Designing a minibinder for thioredoxin-dependent peroxiredoxin

Target sequence: MPVMTASSPRTDLQPGDRAPDFTLSASGGRTVSSAELKGKPYLLYFYPKADTPGCTTQACGLQEVLPKFEADGLTIIGVSPDPVAKIEKFATKYGLQFPLASDEDHAVAEAYGTWVEKSMYGRTYMGMERSSFLVDGQGIIRNVWRKVKPATHAALVAEAFRDLSSGA

Starting binder sequence: HLSAREYWNLMKDLYERGMAGDKEARRRFRENFNRAIDVVEKSPEYGPAGASTLYVYGEEIEEASQ

Here is the predicted structure of the unmutated complex.
Amino acid sequence: MPVMTASSPRTDLQPGDRAPDFTLSASGGRTVSSAELKGKPYLLYFYPKADTPGCTTQACGLQEVLPKFEADGLTIIGVSPDPVAKIEKFATKYGLQFPLASDEDHAVAEAYGTWVEKSMYGRTYMGMERSSFLVDGQGIIRNVWRKVKPATHAALVAEAFRDLSSGA
Amino acid sequence: HLSAREYWNLMKDLYERGMAGDKEARRRFRENFNRAIDVVEKSPEYGPAGASTLYVYGEEIEEASQ
């Protein structure tokens, strides 16, 4: 993979860093891109695999609060390594109306430091770490959550976005 | 010796029970994990995608255990 020219390696993105660019195929026949989001805040979150219980809990939690986030101007985008066809089935099955994007080659996850080596029971493998990035309208990361818990994710985002909106 | 489908069904059952709080199911999940991965990954029915699911199950078991 080409090395990004950003200021730090993939796992080191911090609040204040410029969010890496992306263009990905997504659910609902969409393409989502950082270019289209210029001037608008967004949440870009990464989850390991469509239609597993943890990933479903996380997505459904965001879906429950989606109307409020959209009314307040926040766009939600989820990213997984699954093919877009599998993601479309996941979105349909659970009524998920925000875009879920496919990062099959892991290039966007690598740029965000979310494609990581994991270890389990003496075995190592590569996987997408459950992570979430709140990005402001200037393309600057305002919050980074790594190893985020599915059940608390939506509340964390709501608090952080409220602070962003009030302190802007 | 268990087939890939038998390991898949076993690991899914242990995962579901372990996520519901069954500590013995969590122990058995951990105990069978490496064998299940090896068998499931090589299977024409499940392959690497099946192994990927078992890895995510393991991650969720360990998160729940903390």

Every structure here is computed, and every verdict on binding comes from a prediction of the interface rather than a measurement.

Q: The starting binder is our reference. What does V56N+G58L+E59D do to its third helix? V56 rests against target P48, K49 and T52, G58 grazes M120 and Y121, and E59 forms a salt bridge with K118 and a hydrogen bond with Y125.

A: The mutant comes out far behind in the prediction, with no reliable bound arrangement. Added polarity, crowding or a shortened acid could each be responsible.

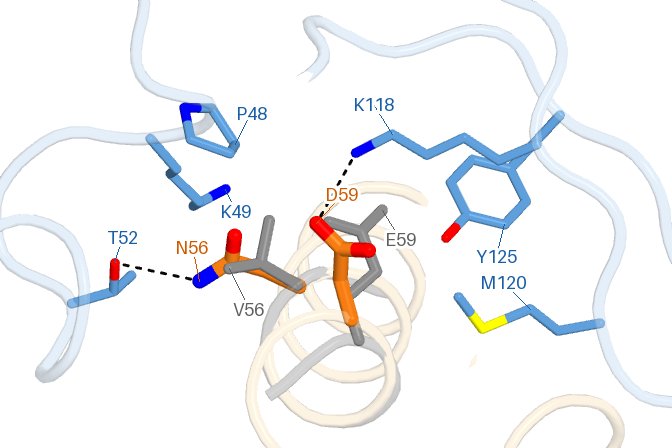
E59D and V56N near target P48, K49, T52, K118, M120 and Y125, with old side chains gray, new ones orange and target residues blue. These views use one predicted model apiece and draw its polar contacts as dashes; a bond that most other predictions lack is treated as absent in the text.

Q: What about S65A, where the serine makes no lasting target contact?

A: The prediction hardly moves. Alanine makes none either, and the reference stays.

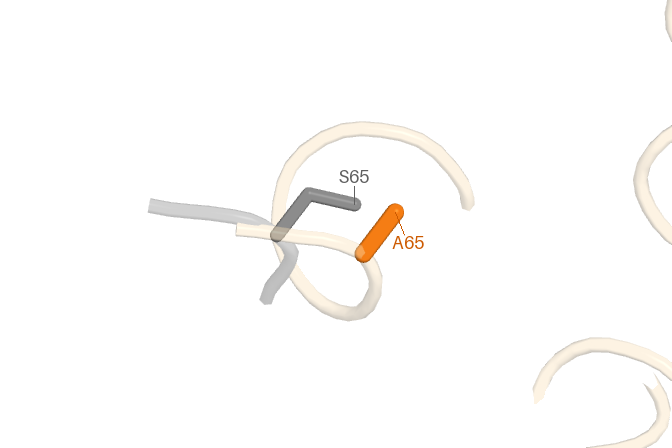
S65A, with no target residue near enough to draw.

Q: How does R30Y+D38W+E63V fare? In helix 2, R30 lies against target Y121 and D38 pairs with target R123, while E63 in helix 3 skims target K149 and P150.

A: The calculation strongly disfavors it and cannot place the binder with confidence. Losing the salt bridge at 38 is one possible cause.

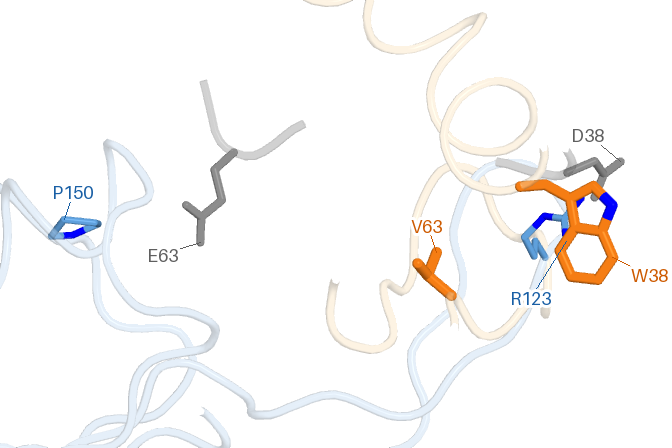
E63V and D38W near target R123 and P150, with the mutant laid onto the earlier design's pose.

Q: What follows from F33W+Y57W? F33 packs against target M120 and Y121, and Y57 brushes target P53.

A: This mutant ranks higher and becomes the reference. W33 extends to target R123 and Y125, while W57 only grazes target T52. The broader ring at 33 may explain the gain, though neither replacement is tested alone.

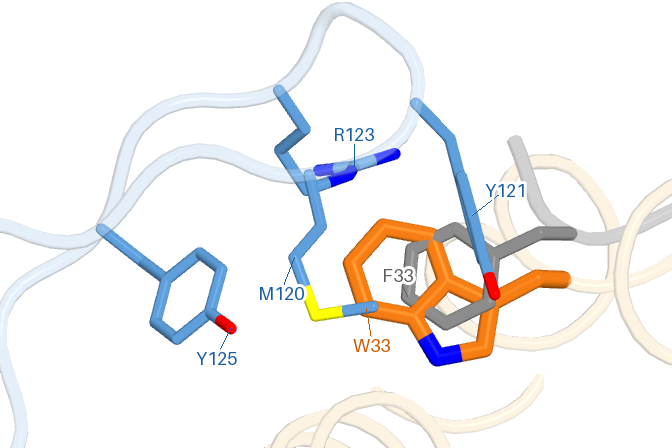
F33W beside target M120, Y121, R123 and Y125.

Q: What is the effect of A49Y+E59W? Binder A49 just reaches target K49, and E59 engages target K118, M120 and Y125.

A: The predicted effect is negative. Y49 gains contacts with target K49, D82, P83 and K86, and W59 spreads toward target G127, M128 and E129. These apparently cannot repay the lost salt bridge to K118 and hydrogen bond to Y125.

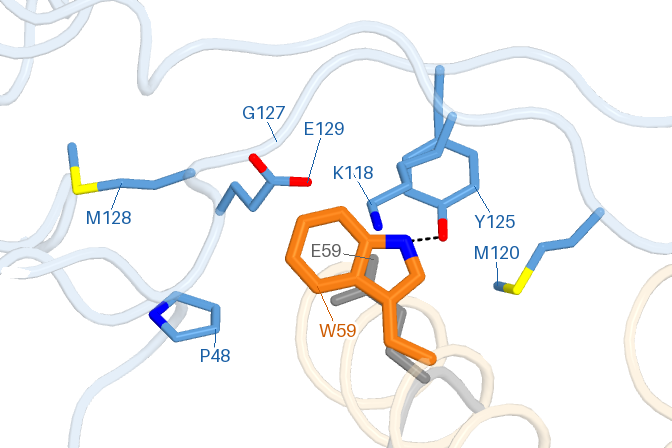
E59W among target P48, K118, M120, Y125, G127, M128 and E129.

Q: Where does W33F+T53Y+V56Y land? W33 spans target M120, Y121, R123 and Y125, binder T53 leans on target K49, and V56 sits against target P48, K49 and T52.

A: It ranks lower. F33 keeps only target M120 and Y121, Y53 touches K49 and T52, and Y56 retains just P48. Tyrosine may be too bulky for the valine's place, but the cost could be shared.

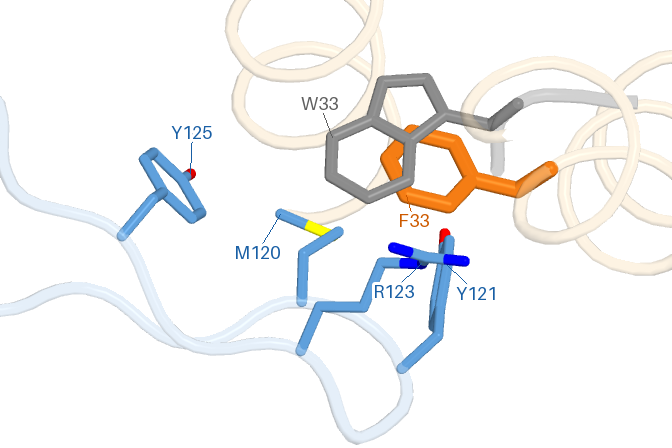
W33F next to target M120, Y121, R123 and Y125.

Q: And W33F+N34P? Beside the broadly packed W33, N34 hydrogen-bonds to target R123 and the backbone of target Y121.

A: The pair is expected to hurt. F33 touches only Y121, and P34 scarcely meets R123. Proline lacks asparagine's hydrogen-bonding side chain and may also distort helix 2.

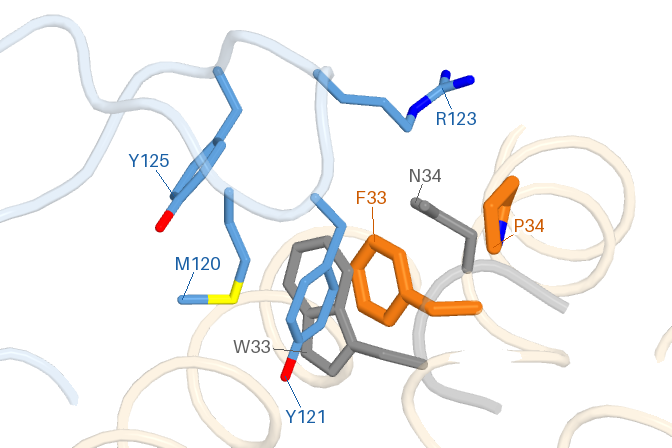
W33F and N34P facing target M120, Y121, R123 and Y125.

Q: What happens with S3T+Y15F+W33F? S3 lies in a loop without lasting target contact, Y15 in helix 1 rests on target P53, and W33 covers target M120, Y121, R123 and Y125.

A: The calculation puts it roughly level with the reference. T3 stays clear of the target, F15 keeps P53, and F33 gives up R123 and Y125. A gain and a loss could be cancelling.

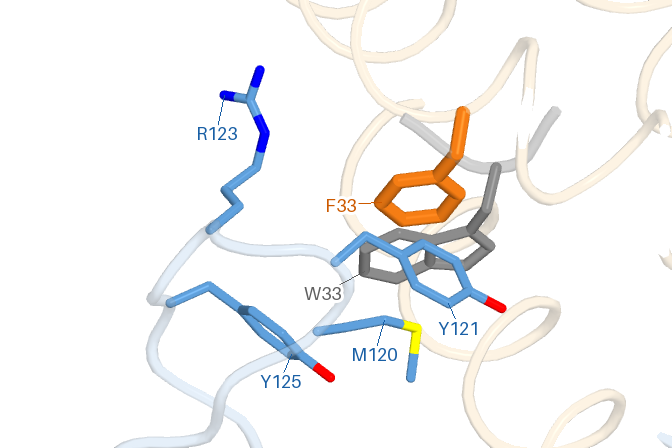
W33F with target M120, Y121, R123 and Y125.

Q: How about E59P+E62Q? E59 bonds to target K118 and Y125, while E62 packs on target M120 and Y121 and hydrogen-bonds to the latter.

A: It ranks far lower. Both new residues touch only M120, although binder E63 gains a salt bridge to target K149. Lost polar bonds and a proline within helix 3 are plausible causes.

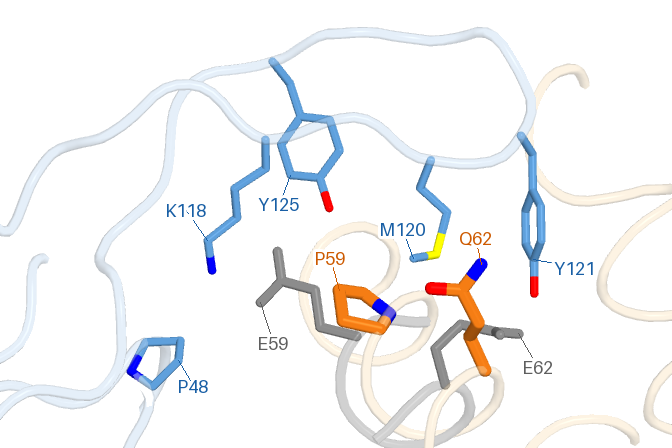
E59P and E62Q near target P48, K118, M120, Y121 and Y125.

Q: What does Y15F do alone, at the tyrosine resting on target P53?

A: It comes out ahead in the prediction and is the new reference. F15 keeps that contact, and binder E60 now touches P53 too. A purely nonpolar side chain may suit the proline ring better. This also suggests that W33F offset the benefit in the earlier triple mutant.

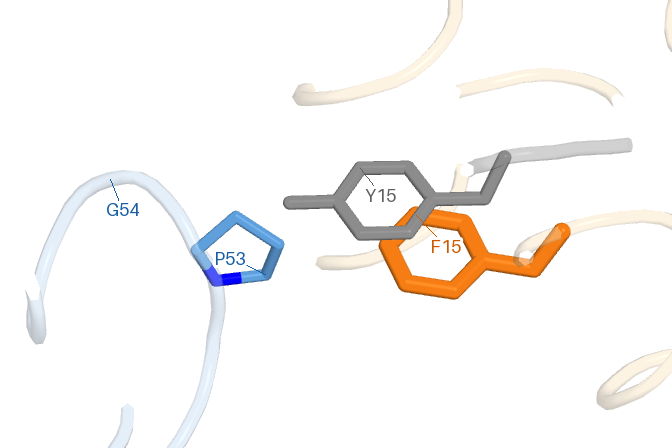
Y15F beside target P53 and G54.

Q: What should we expect of W33F+E63N? W33 still spans four target residues, and E63 only skims target K149.

A: The calculation disfavors it. F33 retreats to target M120 and Y121, N63 makes no lasting contact, and binder E59 and E62 lose some packing. Reduced coverage of the target's strands may be the cost.

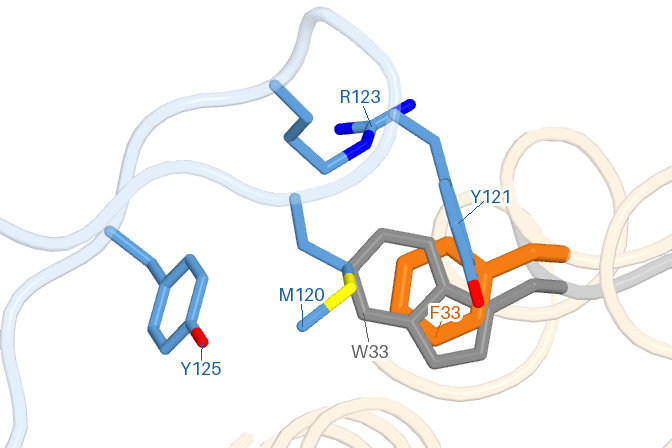
W33F against target M120, Y121, R123 and Y125.

Q: Consider N34W+V56W. N34 hydrogen-bonds to target Y121 and R123, and V56 nestles against target P48, K49 and T52. What results?

A: The predicted effect is strongly negative. W34 bonds to the backbone of target M120 and packs on Y121, R123 and Y125, but W56 loses P48. Binder F15 also leaves target P53, and W33 and I37 leave R123, so the large rings probably displace their neighbors.

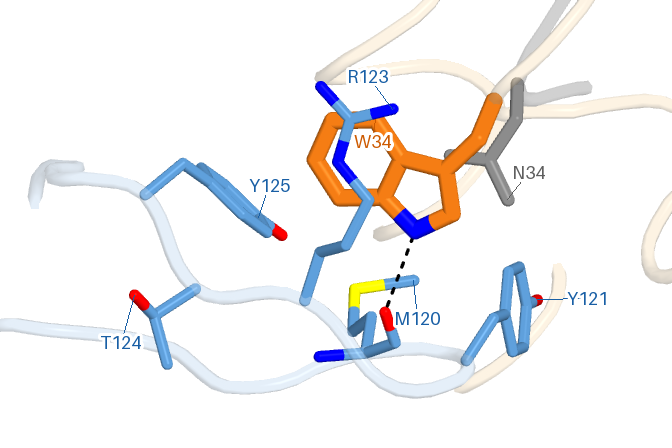
N34W among target M120, Y121, R123, T124 and Y125.

Q: How does W33H+E62H compare? Both old residues pack on target M120 and Y121, with W33 also reaching R123 and Y125, and E62 hydrogen-bonding to Y121.

A: This mutant falls behind in the prediction. H33 keeps M120 and Y121, H62 keeps only M120, and binder N34 loses a hydrogen bond to R123. Histidine seems to replace neither the tryptophan's surface nor the glutamate's bond.

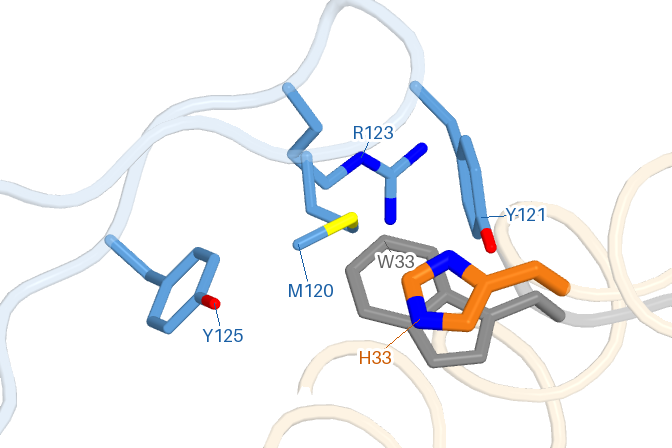
W33H near target M120, Y121, R123 and Y125.

Q: What comes of F15V+W33F+G58A? F15 rests on target P53, W33 spans target M120, Y121, R123 and Y125, and G58 barely meets M120 and Y121.

A: The calculation favors it, so it becomes the reference. V15 keeps P53, F33 touches only Y121, and A58 packs on M120 and Y121. Binder W57 settles against target T52, though N34 loses two hydrogen bonds. Alanine may fill a small gap and steady helix 3, making tryptophan at 33 dispensable, but no mutant isolates it.

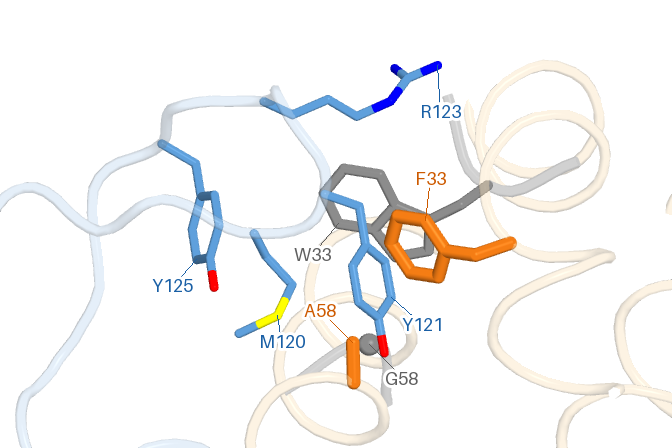
W33F and G58A beside target M120, Y121, R123 and Y125.

Q: Where does R30G+E60I stand? R30 lies on target Y121. E60 hydrogen-bonds to target T52 and the backbone of G54 and C55, and forms a salt bridge with R130.

A: It is expected to hurt badly. G30 hardly reaches Y121, and I60 merely packs on target P53. Isoleucine cannot supply the polar network, and glycine may loosen helix 2.

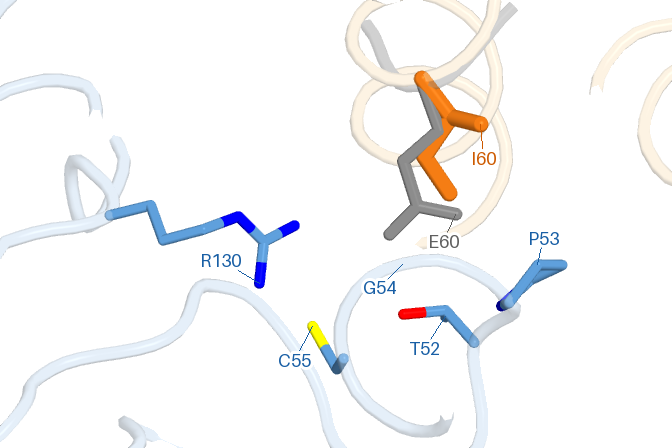
E60I near target T52, P53, G54, C55 and R130.

Q: What about M11Q+T53Q+V56N? M11 has no lasting target contact, binder T53 now hydrogen-bonds to target K49, and V56 packs on target P48, K49 and T52.

A: The mutant ranks much lower. Q11 remains out of contact, Q53 only brushes K49, and N56 keeps K49 alone. Asparagine probably suits this snug spot poorly, though the other replacements may contribute.

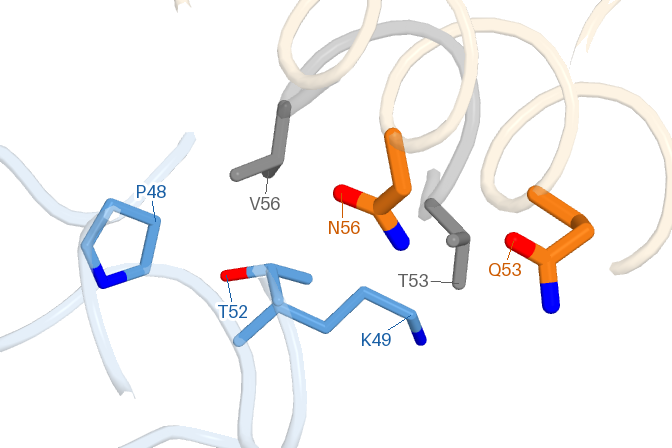
V56N and T53Q facing target P48, K49 and T52.

The best design overall carries Y15V+Y57W+G58A relative to the start, and comes out far ahead of it with a confidently predicted interface.

Final binder sequence: HLSAREYWNLMKDLVERGMAGDKEARRRFRENFNRAIDVVEKSPEYGPAGASTLYVWAEEIEEASQ

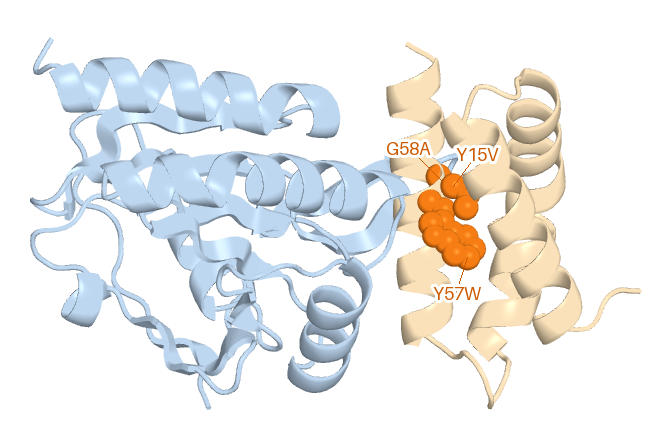
The whole final complex, with the target pale blue, the binder pale orange and side chains differing from the start as orange spheres.

Q: What does this target want from a binder?

A: The predictions favor glutamates on helix 3: E59 for target K118 and Y125, E60 for target R130 and the stretch from T52 to C55, and E62 for target Y121. Nearby they favor compact side chains, with V56 against target P48, K49 and T52, T53 bonding to target K49, and A58 against target M120 and Y121. W57 adds packing on target T52.

On helix 2, the favored designs put phenylalanine or tryptophan at 33 and R30 against target Y121, and surround target R123 with N34, I37 and D38. On helix 1, they offer target P53 a nonpolar residue at 15.

The predictions argue against prolines in these helices, aromatic or polar residues at 56, and trading salt bridges for bulk, although that evidence comes from combined replacements.